# Mutations at the interface of a minibinder and a bacterial cupin

The target is a bacterial cupin type-2 domain-containing protein. Its binding site consists mostly of loops, with a few residues from neighbouring strands.

Target sequence: MEKEAKSGVFGLGEKNVAYQKYFIGQSYLNSLAGGDDIDVNVANVTFEPGCRNNWHIHHDGYQILLVTGGEGWYQEAGKPARLLHAGDAVTIHEGVKHWHGATKDSWFSHVAITKGTSEWCEPVDDEAYAKLG

Starting minibinder, 65 residues: QQSEAEREEIFKNAMEYIEENPDDAEEAIKQLKQMISPKRIIRFAKENGKEEEILKLLKKVEASQ

The predicted pose of the binder on its target:
């Protein structure tokens, strides 16, 4: 627990208000950059063990994940899930249906850099998630 | 641009969160202020019929800083 990087260097922040309705389990959000003068949102997102977002798609933009702690899954529709650790990076291009979240036994934290709008789809199936390990 | 549409979605999600969690309204507004400028928050509030409620919350959050 003390050795597990729950939120990483950028901090836990607060319970996720902005996007929690699209998550299974508890997540936390610490906004790092945004506002009037830029067209991206940069936030540190932390997932409790078992927490993951729904399948979703970014339109007119992209999302970049910079993993800052723990272990998590990243999966694109039609492809096997990929295990991520601190230091890993993922670029999610426009139109790619995907999800990400913690493993069932670990906290997971990443910085998200997001441009555009998000289309939120179905929750990640419980049985499929449990089979990932 | 597309960032403006995302900011409005964040605002609407926060309003929905506050409705479901009224005791956490000030904390929700604190997070919202980190992501969206006060001018945008007030504009979205007007467009969504929430101006009076949101102005009161913004004042409470600013007074408690």
């Amino acid at each position: 627990m003390e050795k597990e990087a729950k939120s990483g260097v950028f901090g836990l922040g607060e319970k996720n208000v902005a996007y929690q309705k699209y998550f299974i389990g508890q997540s936390y959000l610490n906004s790092l950059a945004g506002g009037d003068d830029i067209d991206v949102n940069v936030a540190n997102v932390t997932f409790e063990p078992g927490c993951r977002n729904n399948w979703h798609i970014h339109h007119d933009g992209y999302q970049i994940l910079l993993v800052t702690g723990g272990e998590g899954w990243y999966q694109e529709a039609g492809k096997p899930a990929r295990l991520l650790h601190a230091g890993d990076a993922v670029t999610i291009h426009e139109g790619v249906k995907h999800w990400h979240g913690a493993t069932k036994d670990s906290w997971f934290s990443h910085v998200a850099i997001t441009k555009g709008t998000s289309e939120w789809c179905e929750p990640v199936d419980d049985e499929a998630y449990a089979k990932l390990g | 641009q597309q960032s403006e549409a995302e900011r409005e979605e964040i605002f609407k999600n926060a309003m929905e969160y506050i409705e479901e969690n009224p005791d956490d309204a000030e904390e929700a507004i604190k997070q919202l202020k980190q992501m969206i400028s006060p001018k945008r928050i007030i504009r979205f509030a007007k467009e969504n019929g929430k101006e009076e409620e949101i102005l009161k919350l913004l004042k409470k959050v600013e007074a408690s800083q």

The binder's first two helices meet a nonpolar patch formed by target Val17, Ala18, Tyr19 and Leu29, while its N-terminus and third helix approach the acidic target loop containing Asp36 and Asp39. All structures and binding effects described here are predictions, not experimental results. Each step mutates the best design so far, called the parent, and is judged against it.

## Arginine in place of both Glu6 and Met35

The predicted effect is strongly negative. In the parent, Glu6 hydrogen-bonds to target Tyr19, and Met35 rests against target Ala18 and Leu29. The variant cannot be placed reliably, perhaps because a charge is poorly tolerated on that nonpolar patch.

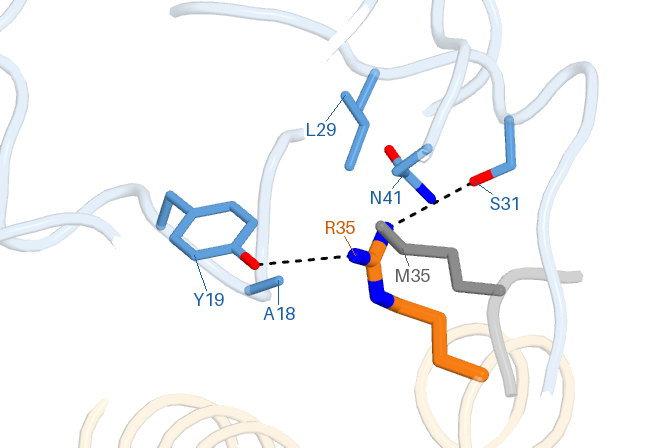
Arginine (orange) in place of binder Met35 (gray), with target residues including Ala18, Tyr19 and Leu29 (blue). Here and below, any dashes link polar atoms that lie close in one sampled model; the text follows the consensus of the predictions, so the two can differ.

## Phenylalanine in place of Asn13 and Tyr17, histidine in place of Gln31, lysine in place of Arg40

These mutations have a strongly negative predicted effect and leave the binding geometry uncertain. The parent's Asn13 and Gln31 both hydrogen-bond to the target backbone, an arrangement that bulkier rings may be unable to reproduce.

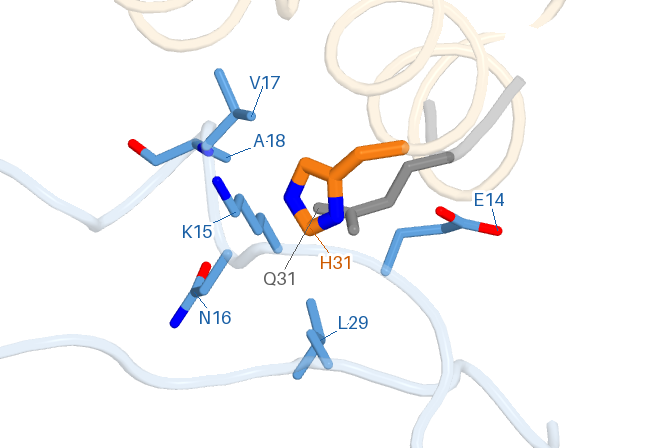
Histidine in place of binder Gln31, with target Lys15, Val17, Ala18 and Leu29.

## Tyrosine in place of Gln2

For this single mutation, the predicted effect is negative. The side chain trades contact with target Asp60 for target Asn41, and binder Gln34 and Met35 gain packing. The contacts do not explain the decline.

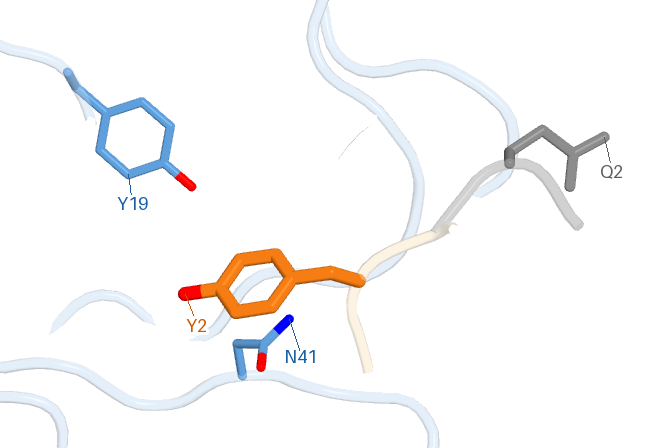
Tyrosine in place of binder Gln2, with target Tyr19 and Asn41.

## Glycine in place of Gln1

The predicted effect is positive, and this variant becomes the parent. Gln1 only grazes target Asp39, whereas Gly1 forms backbone-to-backbone hydrogen bonds with target Gly35, Ile38 and Val40. Lacking a side chain probably lets the terminus settle into this loop. Nearby, binder Gln2 takes over the hydrogen bond to target Tyr19 from binder Glu6, which now lies against target Thr117.

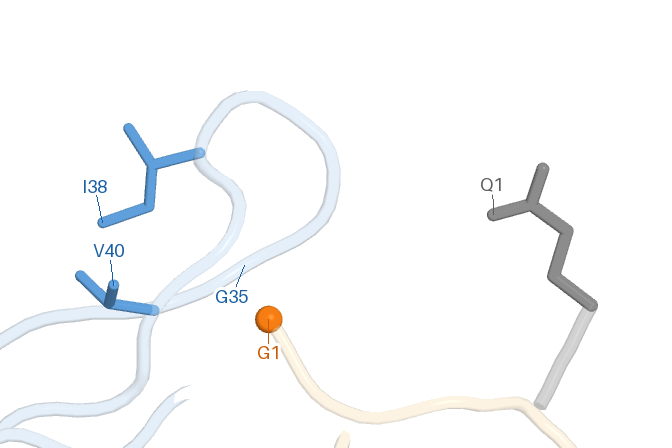
Glycine in place of binder Gln1, with target Gly35, Ile38 and Val40.

## Arginine in place of Gln2, lysine in place of Glu6, histidine in place of Glu9

Together these are predicted to have a strongly negative effect. The original residues contact target Tyr19, Thr117 and Tyr22, respectively. The shift toward positive charge may be responsible, but there is no dependable complex to inspect.

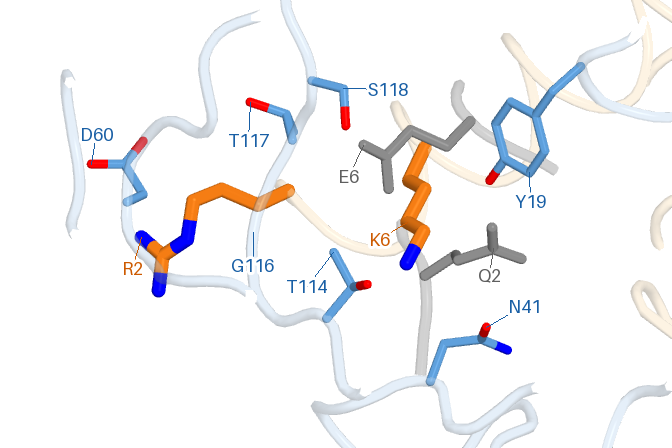
Arginine and lysine in place of binder Gln2 and Glu6, with target Tyr19, Asn41 and Thr117.

## Lysine in place of Gly1, isoleucine in place of Asn13, serine in place of Gln34

A large negative effect is predicted. Lys1 loses the terminal backbone bonds, and Ile13 touches target Lys21 but cannot supply asparagine's hydrogen bond to target Ala18. Ser34 still bonds to target Ser31, though not Asn30. Any of these losses could contribute.

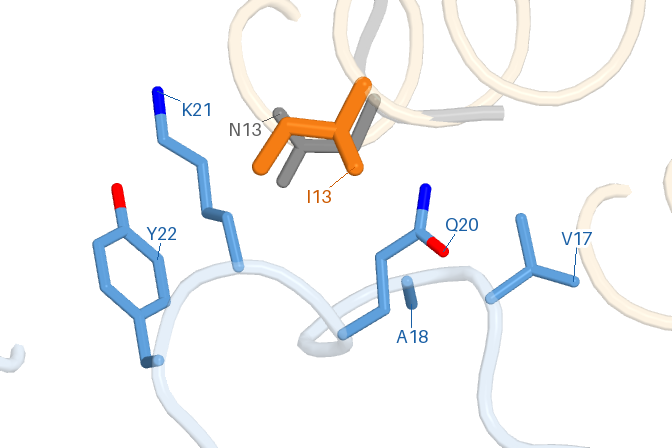
Isoleucine in place of binder Asn13, with target Ala18 and Lys21.

## Valine in place of Glu6, proline in place of Glu16, isoleucine in place of Ala28, aspartate in place of Gln34

The predicted effect is strongly negative, and no clear binding mode emerges. Proline removes the charge that pairs with target Lys21 and may distort the first helix. Aspartate may be too short to preserve glutamine's bonds to target Asn30 and Ser31.

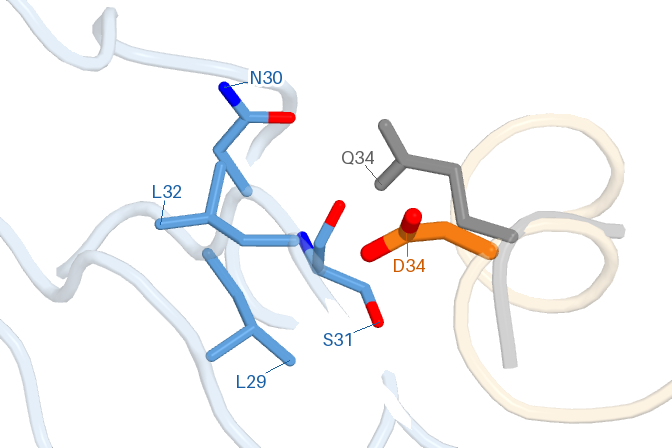
Aspartate in place of binder Gln34, overlaid on the parent's pose, with target Asn30 and Ser31.

## Tyrosine in place of Gln2, lysine in place of Arg7

Here the predicted effect is neutral, so the parent stays. Lys7 preserves arginine's salt bridge to target Asp36, while Tyr2 exchanges a hydrogen bond to target Tyr19 for packing against target Asn41.

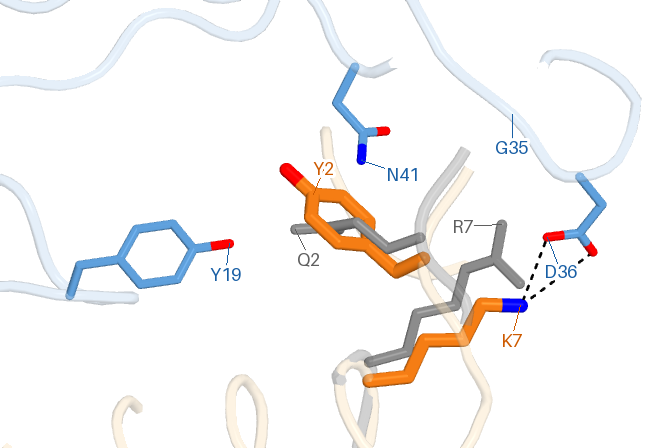
Tyrosine and lysine in place of binder Gln2 and Arg7, with target Tyr19, Asp36 and Asn41.

## Tyrosine in place of Arg40

This mutation has a negative predicted effect. Arg40 forms a salt bridge with target Asp36, which the uncharged tyrosine merely brushes. Other contacts also disappear, including the bond from binder Gly1 to target Gly35, suggesting that the charge pair steadies the wider interface.

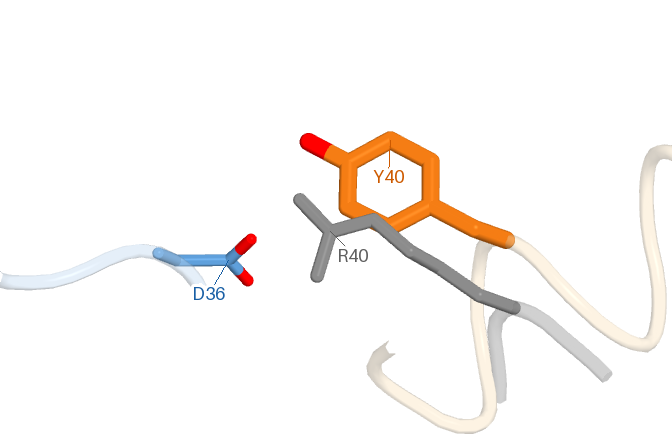
Tyrosine in place of binder Arg40, with target Asp36.

## Leucine in place of Asn13, methionine in place of Ala14, glutamate in place of Gln34

The prediction is strongly negative. Leu13 and Met14 add nonpolar contacts, but the hydrogen bonds of binder Asn13 and Gln34 are lost, and the binder shifts. Glu34 also lies near target Glu14, where repulsion is likely.

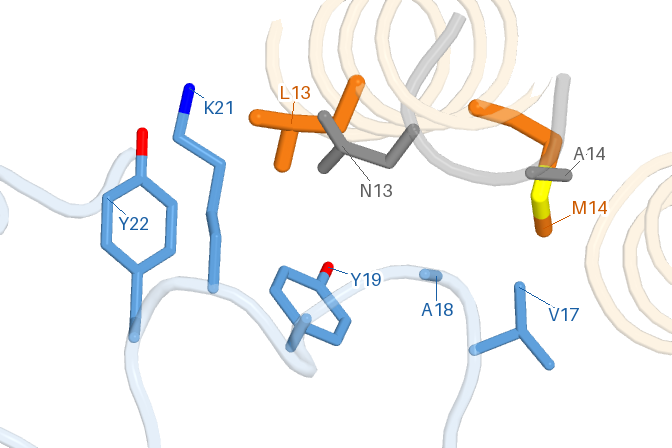
Leucine and methionine in place of binder Asn13 and Ala14, with target Val17, Ala18, Tyr19 and Tyr22.

## Histidine in place of Asn13, leucine in place of Ala14, lysine in place of Gln31

This step has a strongly negative predicted effect, with no trustworthy placement of the binder. The parent's Gln31 lies against target Val17 and Leu29, where burying a lysine could be costly. Losing binder Asn13 may also matter.

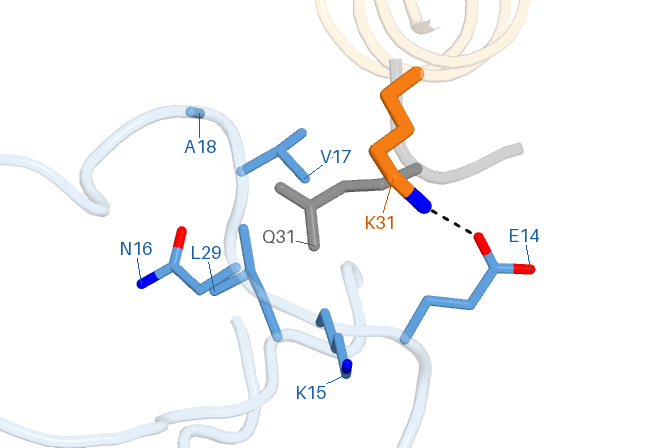
Lysine in place of binder Gln31, with target Asn16, Val17 and Leu29.

## Phenylalanine in place of Gln2, glutamate in place of Asp24

A positive effect is predicted, and both mutations are carried forward. Phe2 gives up the bond to target Tyr19 and leans on target Asn41. Glu24, one methylene longer than aspartate, turns a marginal contact with target Lys15 into a salt bridge. Since tyrosine made similar contact without evident benefit, the bridge may matter more, although neither mutation is tested alone.

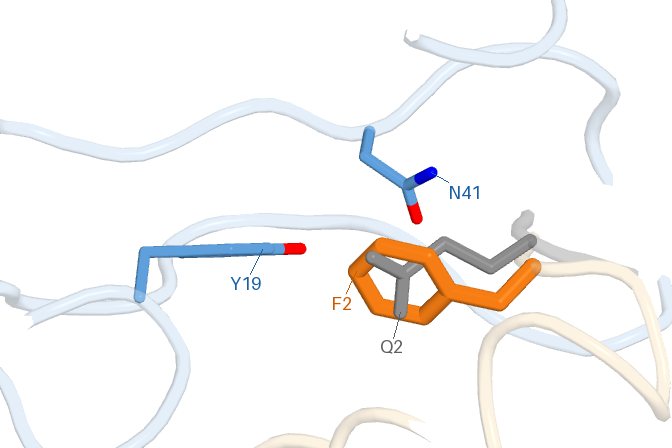
Phenylalanine in place of binder Gln2, with target Tyr19 and Asn41.

## Isoleucine in place of Glu6, alanine in place of Arg7, serine in place of Ala28

The predicted effect is strongly negative. In the parent, these positions contact target Thr117, Asp36 and Val17, respectively. Alanine cannot keep the salt bridge, but the modelled complex is too uncertain to single out a cause.

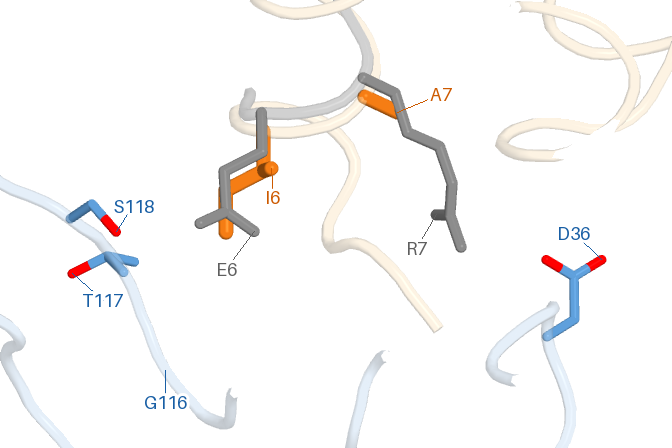
Isoleucine and alanine in place of binder Glu6 and Arg7, with target Asp36 and Thr117.

## Alanine in place of Gly1, methionine in place of Ile10, isoleucine in place of Gln34 and Met35

The combined predicted effect is large and negative, and the binder's position is unresolved. Even a methyl group might crowd the terminus in its target loop, and isoleucine cannot make glutamine's hydrogen bonds to target Asn30 and Ser31.

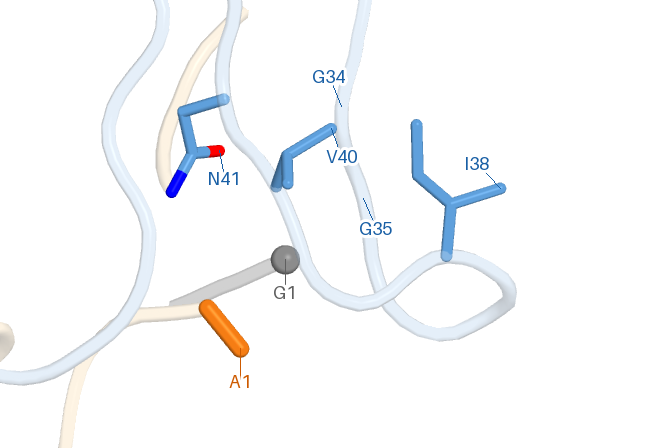
Alanine in place of binder Gly1, with target Gly35, Ile38 and Val40.

## Phenylalanine in place of Arg7, alanine in place of Gln34

For this pair the predicted effect is negative. Phe7 forfeits the salt bridge to target Asp36, and Ala34 the hydrogen bonds to target Asn30 and Ser31. Only glancing contacts remain, apparently too little to compensate.

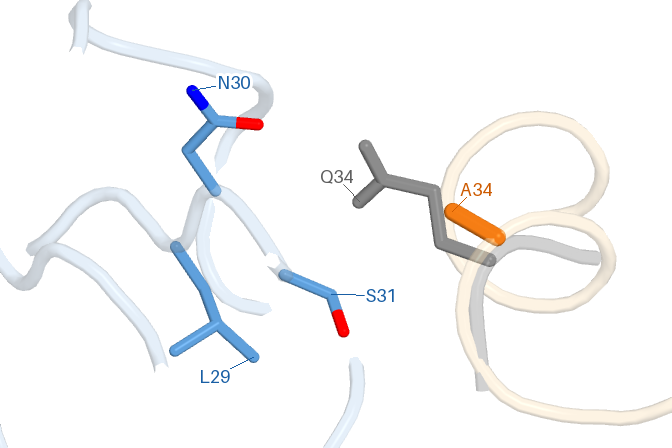
Alanine in place of binder Gln34, with target Leu29, Asn30 and Ser31.

## Arginine in place of Ala28

The predicted effect is strongly negative. Arg28 keeps alanine's contact with target Val17 and adds a salt bridge to target Glu14. However, binder Gln31 loses its bonds to the backbone of target Val17 and Ala18 and its contact with target Leu29. The long side chain seems to displace a more valuable neighbour.

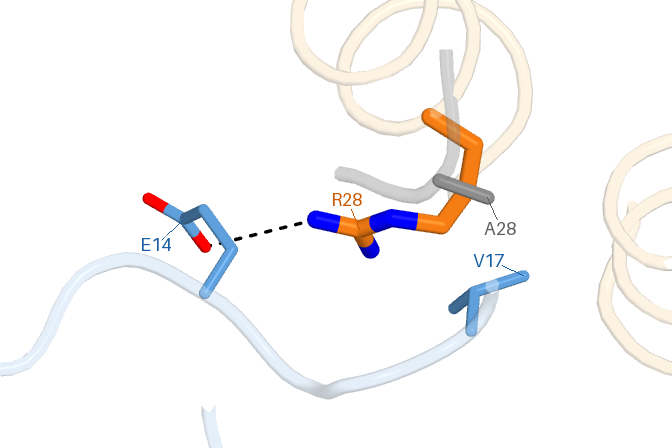
Arginine in place of binder Ala28, with target Glu14 and Val17.

## Aspartate in place of Glu9, valine in place of Ala14, leucine in place of Gln31 and Met35

These mutations have a positive predicted effect and define the new parent. Leu31 exchanges hydrogen bonds for packing across target Glu14, Asn16, Val17, Ala18 and Leu29. Val14 reaches target Val17 and Ala18, Leu35 retains target Leu29, and Asp9 has no stable partner here. A better nonpolar fit plausibly outweighs the lost bonds, though no single mutation can be credited.

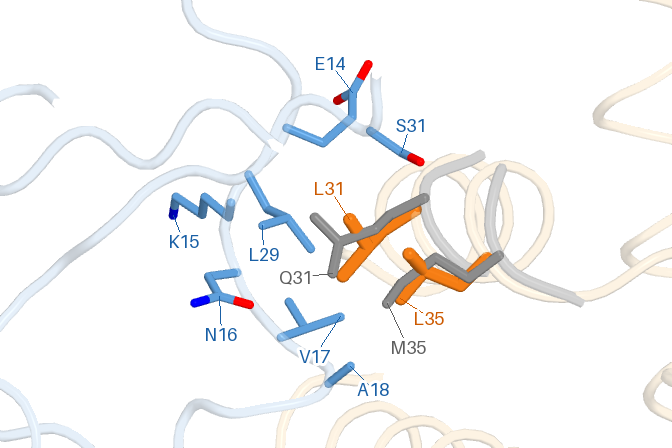
Leucine in place of binder Gln31 and Met35, with target Val17, Ala18 and Leu29.

## Tyrosine in place of Arg7, serine in place of Glu27, arginine in place of Lys30

The predicted effect is positive, and all three mutations are kept. Arg30 adds a salt bridge to target Glu14, against which lysine only packs, and Ser27 removes a nearby negative charge. Binder Gly1 and Glu6 gain hydrogen bonds to target Asn41 and Ser118, respectively. These gains may offset the salt bridge to target Asp36 that Tyr7 gives up.

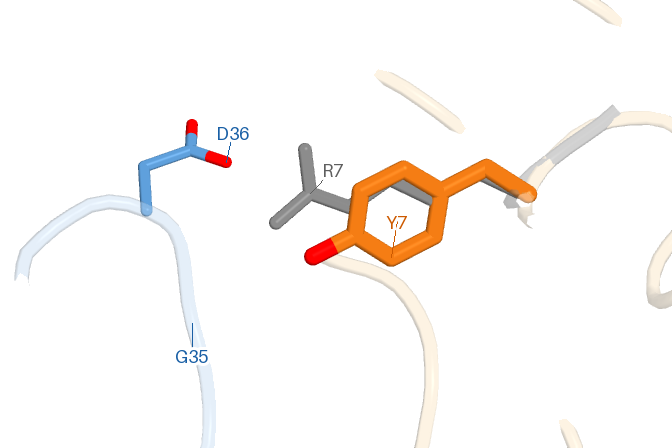
Tyrosine in place of binder Arg7, with target Gly35 and Asp36.

## Tyrosine in place of Phe2, methionine in place of Glu6, alanine in place of Asp9, glutamine in place of Glu24

A strongly negative effect is predicted. Packing against target Asn41 and Thr117 survives, but the bond to target Ser118 and the salt bridge to target Lys15 vanish. So does a bond to target Tyr22 that Asp9 makes in this parent. These polar losses are the likeliest explanation.

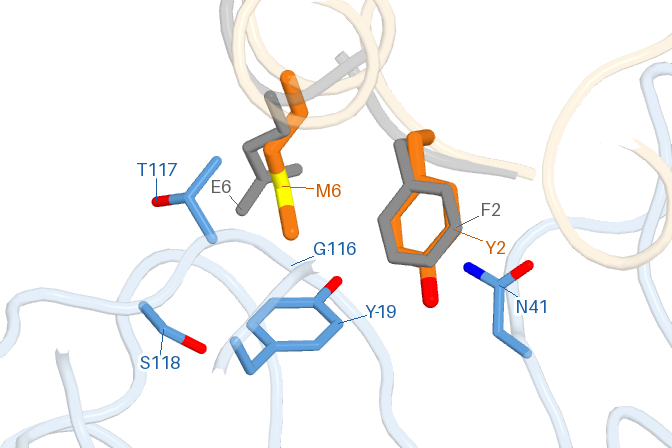
Tyrosine and methionine in place of binder Phe2 and Glu6, with target Asn41, Thr117 and Ser118.

## The resulting design and the target's preferences

The best design overall is the parent that acquired Tyr7, Ser27 and Arg30. It is predicted to be far better than the start, with a confidently modelled interface.

Final sequence: GFSEAEYEDIFKNVMEYIEENPDEAESAIRLLKQLISPKRIIRFAKENGKEEEILKLLKKVEASQ

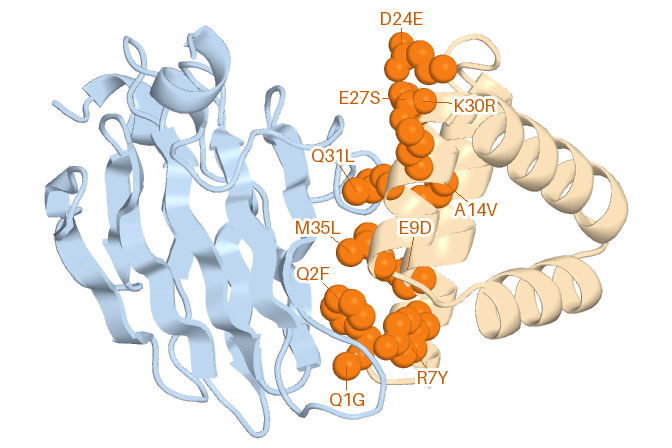
The final complex, with the target pale blue, the binder pale orange and side chains that differ from the start as orange spheres.

The predictions favor a nonpolar centre, with binder Ile10, Val14, Tyr17, Leu31 and Leu35 covering target Val17, Ala18, Tyr19 and Leu29. Around it, they favor hydrogen bonds to the target backbone from a terminal glycine, glutamate at binder position 6 and amides at 13 and 34. At the rim they favor complementary charges, with binder Glu24, Arg30 and Arg40 facing target Lys15, Glu14 and Asp36.

They disfavor arginine at binder position 28 and tyrosine at 40. Combined mutations also argue, less directly, against positive charge at 31 or 35, a side chain at 1, and replacing Glu6, Asn13 or Gln34.